The target is TrbM, a bacterial conjugal transfer protein. The site is a patch of helices and adjoining loops, with hydrophobic side chains bordered by several acidic ones, and the binder is a 122-residue nanobody.

Target sequence: MKNTVITAVLLCAFAAGTAHAEEKADPNDPCVMVLCLAGKLDGSSPVECDPMYKSFMSIRKKNKHGFLPNHTADARKKKLNECPAADAGTVNKIISSFGRLKSF

Starting nanobody: QVQLVESGGGLVQAGASLRLSCAASGSFADARNAIAGWYRQAPGKQRELVAAIFSISSGTNYADSVKGRFTISRDRAKNMVYLQMNSLKPEDTAVYYCNFFAFKKGRLTDSWGQGTQVTVSS

The two are predicted to dock like this:
Amino acid sequence: MKNTVITAVLLCAFAAGTAHAEEKADPNDPCVMVLCLAGKLDGSSPVECDPMYKSFMSIRKKNKHGFLPNHTADARKKKLNECPAADAGTVNKIISSFGRLKSF
Amino acid sequence: QVQLVESGGGLVQAGASLRLSCAASGSFADARNAIAGWYRQAPGKQRELVAAIFSISSGTNYADSVKGRFTISRDRAKNMVYLQMNSLKPEDTAVYYCNFFAFKKGRLTDSWGQGTQVTVSS
């Protein structure tokens, strides 16, 4: 029963620590990638998202005959769908606009 | 940063409804590049996504186990996120956490509330 009181105190300290969890953005994080690309569709392209745009564009499929736009779009869609919170509508809009591009 | 306060949990009978509320405040609370969500954790289990809503598109995503029963919504004017939970089952018993995942000015914030208990008795 003492663990109830100790647990509550430790959980409060734990919770205070979790409120402090700001981290440097990982350009390969699929959720950050979706956030930046959705912003770009909405007309907002802050320079802080440039690494995420570059990471998305680095996903490419090709064969001996060159760049494969449709396979590239499928690979990019698979990457964005790794974000558990991303809805199909948002991902589909991003891929429809950017999924087949070689560059911005 | 973002502070999140959940409310609306409680003990209810199977078949009942509850509405969870999450009040967001702080410097990222109005971020356009944000995903607001509800996660839950039952004893002995890992935290799982219940529902998420995208600020820009208002697109929503739901766990299969809650589709058709739960609805996430957001009031951006009030910085509120809601989870309407209908047709509750004992399996929905868990601590429910509000989550706000936002990207602003090159900084990512992944903020969590302290949780609100939902208990569904048979």
């Amino acid at each position: 029963m003492k663990n109830t009181v100790i647990t509550a105190v430790l959980l409060c300290a734990f919770a205070a620590g979790t409120a402090h969890a700001e981290e440097k953005a990982d350009p390969n994080d699929p959720c950050v990638m979706v956030l930046c690309l959705a912003g770009k569709l909405d007309g907002s392209s802050p320079v802080e998202c440039d690494p995420m745009y570059k990471s998305f564009m680095s996903i490419r499929k090709k064969n001996k005959h060159g760049f494969l736009p449709n396979h590239t779009a499928d690979a990019r869609k698979k990457k964005l769908n790794e974000c558990p919170a991303a809805d199909a509508g948002t991902v589909n809009k991003i891929i429809s606009s950017f999924g087949r591009l070689k560059s911005f | 940063q973002v502070q999140l306060v959940e409310s609306g949990g409680g003990l209810v009978q199977a078949g009942a409804s509850l509405r969870l509320s999450c009040a967001a405040s702080g410097s990222f609370a109005d971020a356009r590049n944000a995903i607001a969500g509800w996660y839950r954790q039952a004893p002995g289990k890992q935290r799982e996504l219940v529902a998420a809503i995208f600020s820009i598109s208002s697109g929503t995503n739901y766990a299969d186990s809650v589709k058709g029963r739960f609805t996430i919504s957001r009031d951006r004017a009030k910085n509120m996120v809601y989870l309407q939970m209908n047709s509750l089952k004992p399996e929905d018993t868990a601590v429910y956490y509000c989550n706000f995942f936002a990207f602003k000015k090159g900084r990512l914030t992944d903020s969590w509330g302290q949780g609100t208990q939902v208990t569904v008795s048979s």

All structures and binding effects here are computed predictions, not experimental results. Residues are numbered sequentially along each chain, without an antibody numbering scheme. Each variant was made from, and compared with, the best design so far, called the incumbent.

## Variant 1: I35L and N61D

I35L in CDR1 with N61D in CDR2 scored far below the starting design. Ile35 had rested on target Leu35, while Asn61 hydrogen-bonded to the target's Pro84 backbone and lay against Asp87. The variant could not be placed reliably. Repulsion between Asp61 and target Asp87 is plausible, but neither change was isolated.

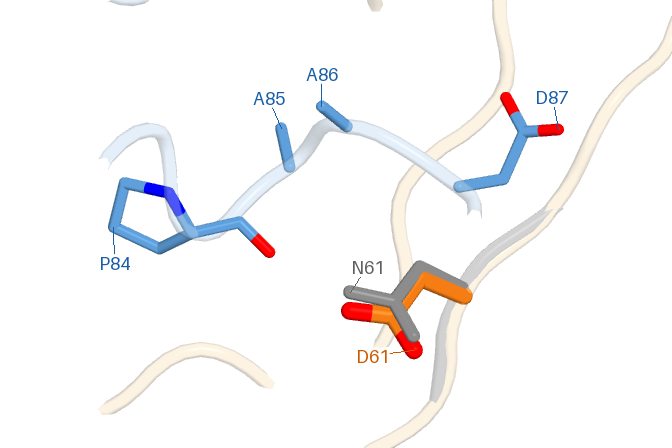
N61D overlaid on the earlier pose near target Pro84 and Asp87, with the old side chain gray, the new one orange and target residues blue. Throughout, dashed lines are the polar contacts of just the one model drawn; the text follows the consensus of the predictions, so the two can differ.

## Variant 2: G59K and F103V

Predicted binding was greatly reduced by G59K in CDR2 plus F103V in CDR3. Gly59 had only grazed target Asp87, whereas Phe103 covered target Val32, Leu35, Cys36 and Cys49. No dependable pose emerged, though valine was probably too small for that hydrophobic surface.

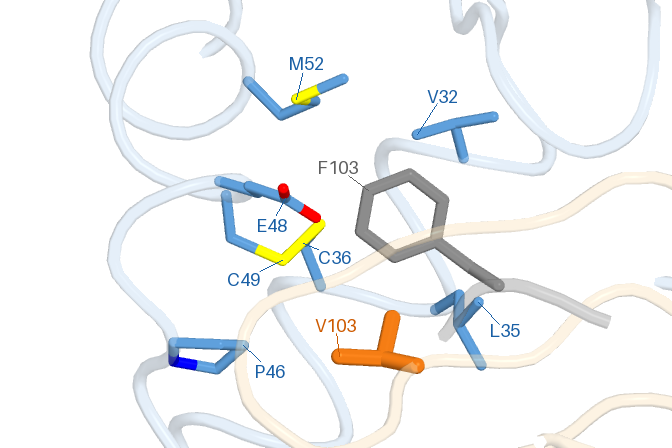
F103V beside target Val32, Leu35, Cys36 and Cys49.

## Variant 3: F54W and F101R

With F54W in CDR2 and F101R in CDR3, the nanobody was predicted to bind far worse. Phe54 had contacted target Val34, Ala86 and Thr90, and Phe101 target Cys31, Val32 and Leu35. The new placement was uncertain; extra bulk or a charge amid nonpolar residues could each have disrupted packing.

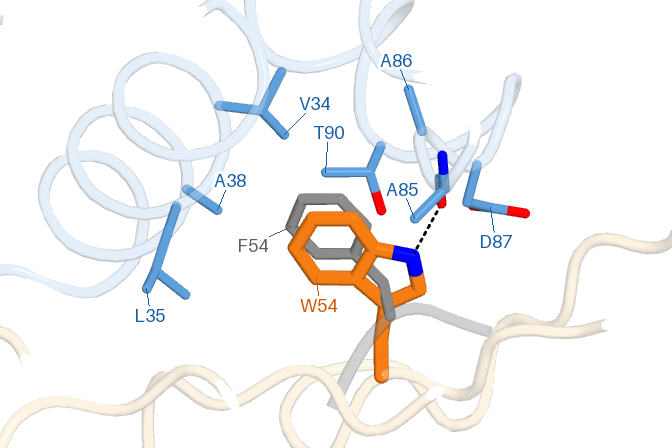
F54W among target Val34, Ala86 and Thr90.

## Variant 4: R32T and L108P

R32T in CDR1 with L108P in CDR3 scored below the incumbent. Thr32 lost arginine's salt bridge to target Asp42. Leu108 had skimmed target Glu22, Glu23, Ala25 and Val32, and proline settled on Ala25. The pose shifted and Phe54 gained target Ala85, so the cause was hard to assign.

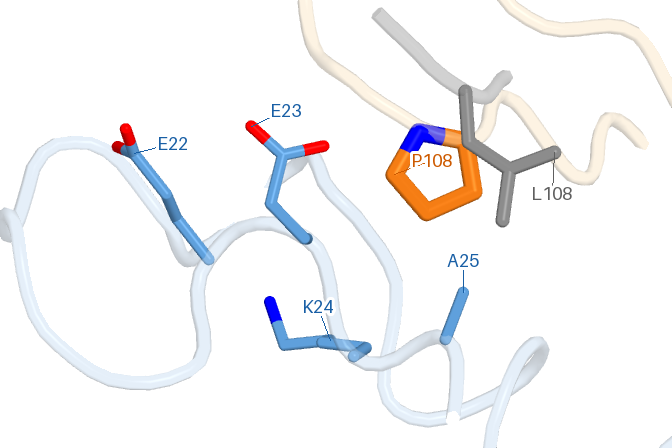
L108P near target Glu22 to Ala25, with the old binder overlaid on the new pose.

## Variant 5: F54K and R107K

Combining F54K in CDR2 and R107K in CDR3 reduced predicted binding. The first put a charge where a ring had met a largely nonpolar surface. The second kept the charge but shortened the side chain that had formed a salt bridge with target Glu22. The resulting pose was too uncertain to interpret.

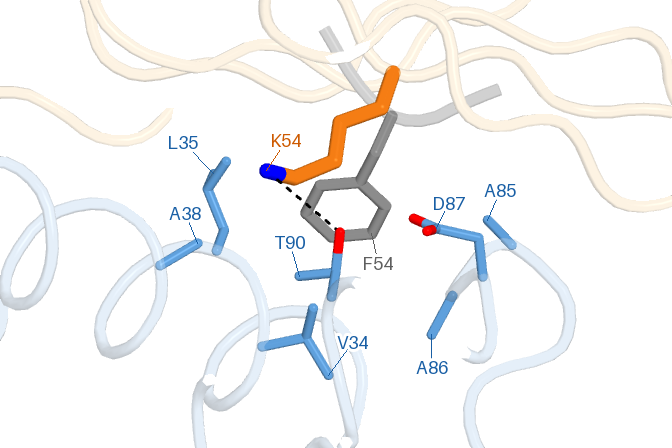
F54K among target Val34, Ala86 and Thr90.

## Variant 6: A52Y

A52Y alone, in CDR2, scored far below the incumbent. Ala52 had sat against target Ala85, and with tyrosine no trustworthy complex was obtained. The likely reading is that a space suited to a methyl group could not hold an aromatic ring.

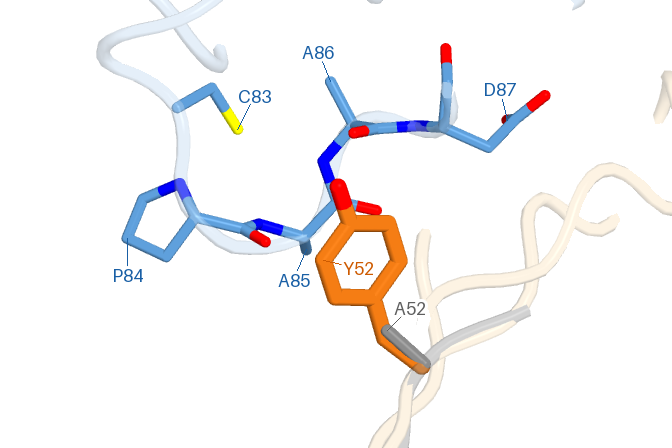
A52Y overlaid on the earlier pose, beside target Cys83 to Asp87.

## Variant 7: I56F and T60M

Predicted binding was essentially unchanged by I56F and T60M, both in CDR2. Phe56 kept isoleucine's contact with target Asp42 and added Ala38, while residue 60 still only brushed target Asp87. Framework Leu49 lost target Pro84, perhaps offsetting the gain. Neither change was kept.

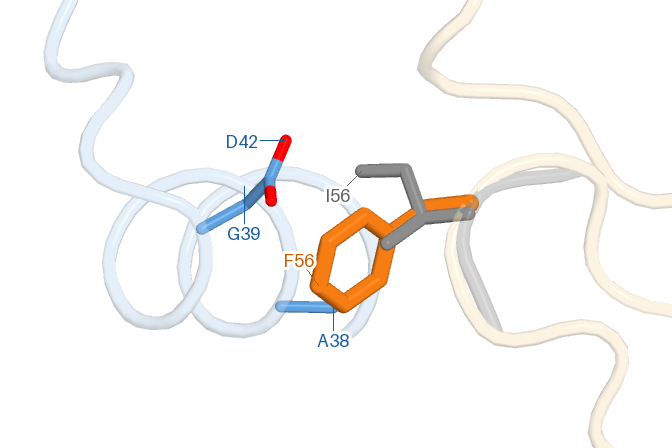
I56F beside target Ala38, Gly39 and Asp42.

## Variant 8: R32K

R32K in CDR1 scored about level with the incumbent and was not adopted. Lysine held no lasting target contact, so the salt bridge to target Asp42 disappeared at little apparent cost. That suggests a minor contribution, as is common when water competes for charged groups.

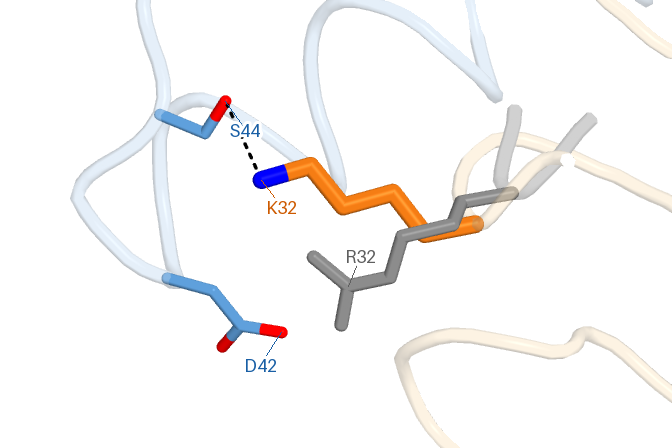
R32K near target Asp42 and Ser44.

## Variant 9: I56V and G59T

The CDR2 pair I56V and G59T was predicted to bind worse. Val56 still met target Asp42, Thr59 lightly touched target Asp87 and Thr90, and Leu108 gained a backbone hydrogen bond with target Glu23. These contacts do not explain the decline.

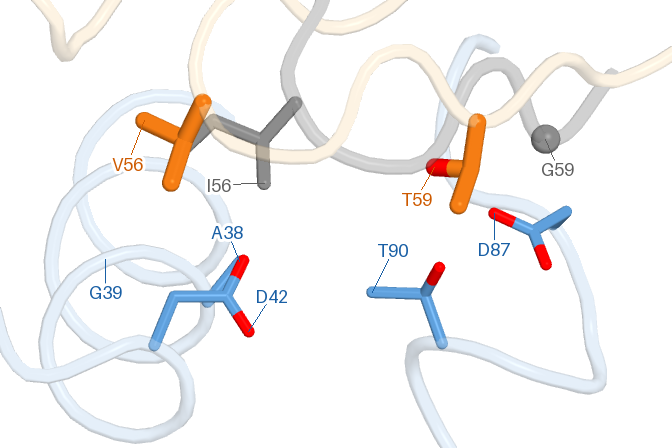
I56V and G59T near target Asp42, Asp87 and Thr90.

## Variant 10: N61Y

N61Y in CDR2 reduced predicted binding. No reliable pose was found, but tyrosine probably could not reproduce the compact asparagine's hydrogen bond to the target's Pro84 backbone while also fitting beside Asp87.

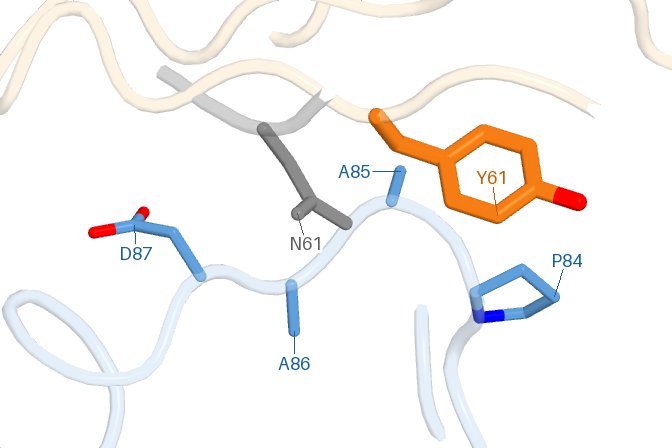
N61Y beside target Pro84 to Asp87.

## Variant 11: I35F

I35F in CDR1 greatly improved predicted binding, and this variant became the incumbent. Where isoleucine had met only target Leu35, phenylalanine also reached Val34, Cys83, Ala85 and Ala86. The ring apparently filled a hydrophobic space between the target's helix and loop. Meanwhile, Phe54 traded target Val34 for Ala38, and Leu108 gained a backbone hydrogen bond with target Glu23.

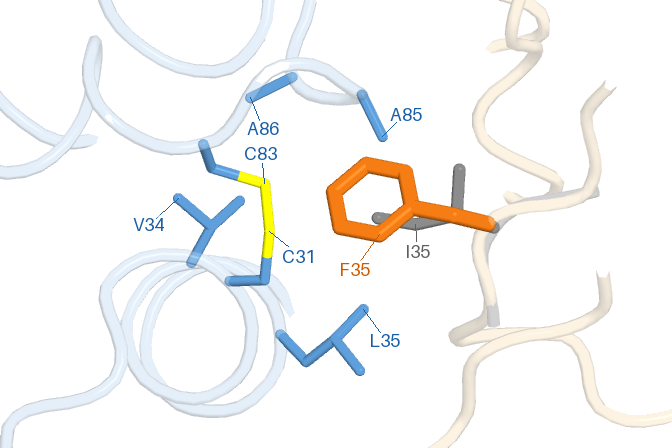
I35F among target Val34, Leu35, Cys83, Ala85 and Ala86.

## Variant 12: F35V

F35V, at the same position, scored far below the new incumbent. Valine scarcely reached target Leu35 and Ala85, Asn33 lost a hydrogen bond to the target's Leu35 backbone, and Phe54's contacts rearranged. This supported the idea that the space needs a large side chain.

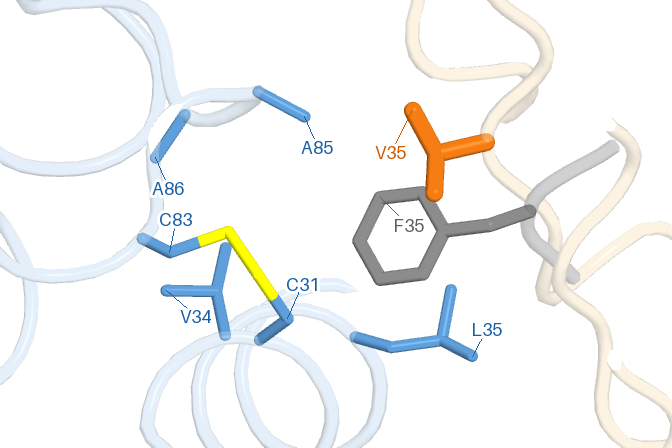
F35V among target Val34, Leu35, Cys83 and Ala85.

## Variant 13: F28G and K105R

F28G in CDR1 with K105R in CDR3 scored above the incumbent, and both were carried forward. Glycine gave up Phe28's faint contact with target Glu22, while arginine, like lysine, only grazed target Glu48. The contacts offer no clear reason for the gain.

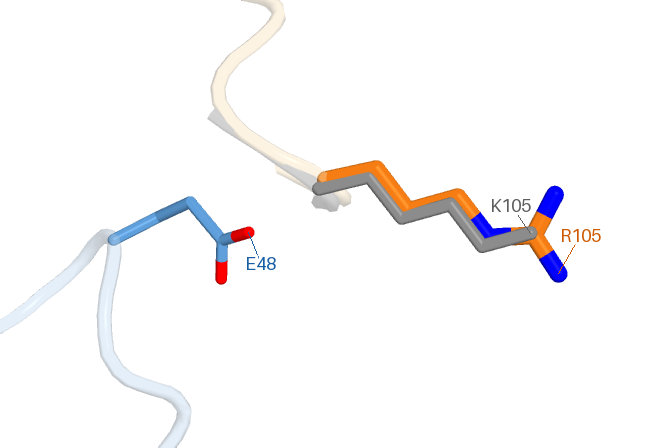
K105R near target Glu48.

## Variant 14: T109S

Predicted binding was reduced by T109S in CDR3. Threonine had made no persistent target contact, and serine just brushed target Ala21. The interface does not account for this, although the branched threonine may have helped hold the loop's shape.

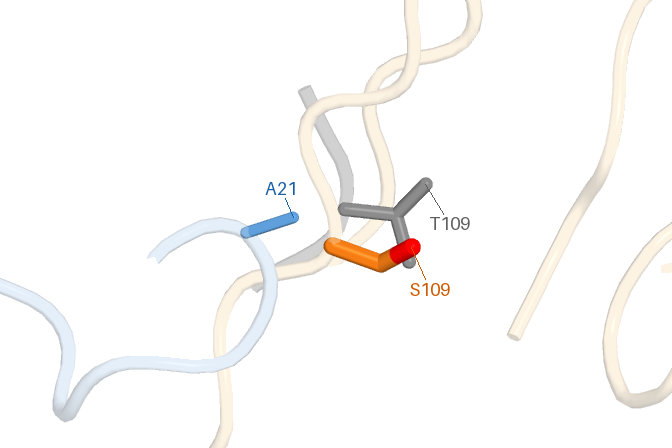
T109S near target Ala21.

## Variant 15: A34L

The CDR1 variant A34L was predicted to bind far worse. Alanine had hardly touched target Leu35, whereas leucine pressed against Leu35, Gly39 and Asp42. The pose shifted: CDR2 gained contacts, but Asn33 lost its hydrogen bond and packing with target Leu35, and Phe35 lost target Val34. The added bulk seemingly displaced more valuable interactions.

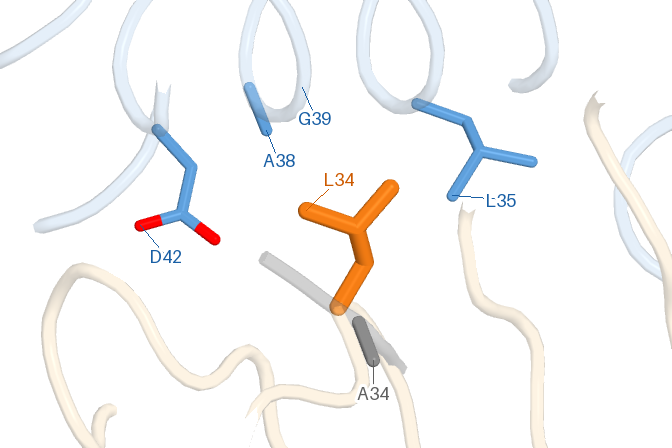
A34L near target Leu35, Gly39 and Asp42, with the old binder overlaid on the new pose.

## Variant 16: F35L and F54D

Together, F35L in CDR1 and F54D in CDR2 sharply reduced predicted binding. The binder's Leu35 touched target Cys31, Leu35 and Ala85 but missed Val34, Cys83 and Ala86. Asp54 hydrogen-bonded to target Thr90, replacing the ring's packing against Leu35, Ala38 and Thr90. Asn33 also lost its hold on target Leu35. The new polar contact probably could not repay the lost hydrophobic burial.

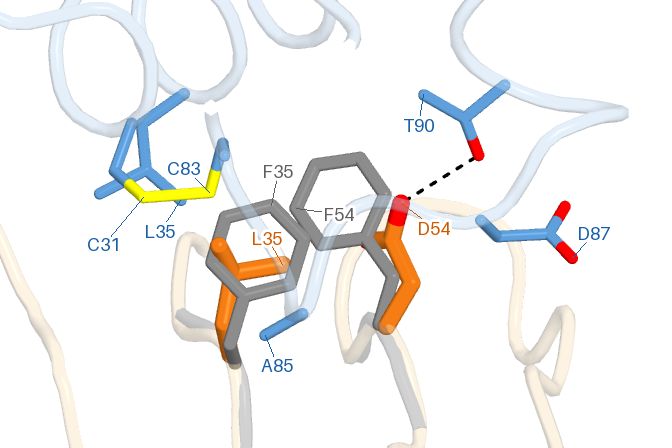
F35L and F54D near target Leu35, Ala85 and Thr90, with the old binder overlaid on the new pose.

## Variant 17: I56P and L108F

I56P in CDR2 with L108F in CDR3 scored far below the incumbent. Residue 56 remained marginal at target Asp42, while Phe108 extended from target Ala25 onto Val32, Leu35, Cys36 and Met52. The pose moved, Phe103 exchanged target Ala25 and Val32 for Leu35 and Pro46, and Asn33 lost its hydrogen bond. The rings may have competed for one surface, or proline may have strained CDR2.

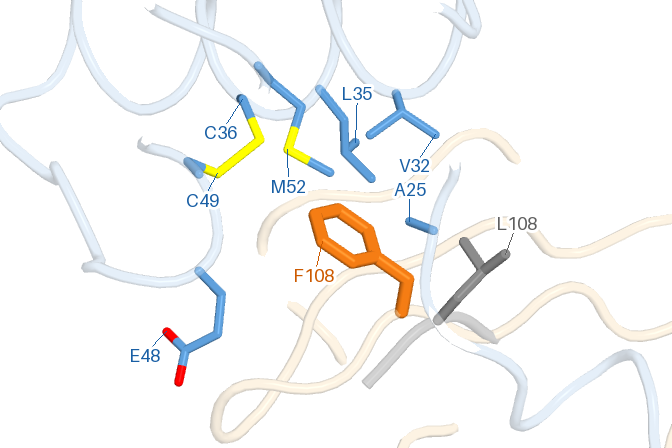
L108F near target Ala25, Val32, Cys36 and Met52, with the old binder overlaid on the new pose.

## Variant 18: S57L and G59R

Predicted binding improved with S57L and G59R in CDR2, and both were kept. Leu57 replaced serine's hydrogen bond to target Thr90 with packing against Ala38 and Thr90. Arg59 lay along target Asp87 and Gly89 and formed a salt bridge with Asp87, despite the target's positive Lys93 nearby. Elsewhere, Phe54 gained target Val34, Ile56 gained target Ala38, and Arg105's backbone hydrogen-bonded to target Glu48. Either change, or both, could have been responsible.

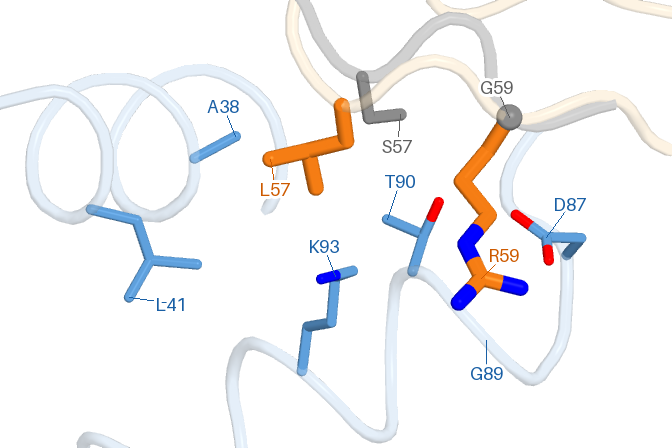
G59R and S57L near target Ala38, Asp87, Thr90 and Lys93, with the old binder overlaid on the new pose.

## What the predictions favor

The best design was variant 18, carrying F28G, I35F, S57L, G59R and K105R. It was predicted to bind far better than the start, with a confidently modelled interface.

Final nanobody: QVQLVESGGGLVQAGASLRLSCAASGSGADARNAFAGWYRQAPGKQRELVAAIFSILSRTNYADSVKGRFTISRDRAKNMVYLQMNSLKPEDTAVYYCNFFAFKRGRLTDSWGQGTQVTVSS

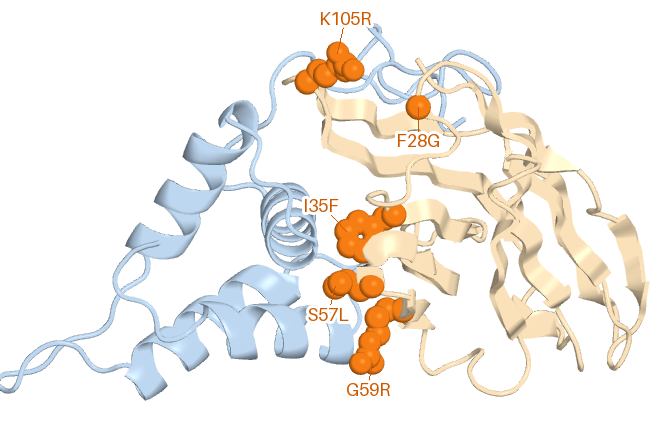
The final complex, with the target pale blue, the binder pale orange and side chains that differ from the start as orange spheres.

The predictions favor an aromatic core against the target helix spanning Cys31 to Ala38. The clearest case is the binder's Phe35, which bridges that helix and the target's Cys83 to Ala86 loop, and which scored far above isoleucine or valine. Phe54, Phe101 and Phe103 complete the core, though their replacements were only tested alongside other changes.

Around that core, the predictions favor small residues at binder positions 34 and 52, threonine at 109, and Asn33 and Asn61 hydrogen-bonding to the target backbone. Hydrophobic Leu57 and positive Arg59, facing target Thr90 and Asp87, are supported as a pair, as are Gly28 and Arg105. Arg32's salt bridge appears dispensable. The things to avoid are shrinking or charging the core rings, crowding the close-fitting alanines, and adding bulk that gains local contacts while displacing the core.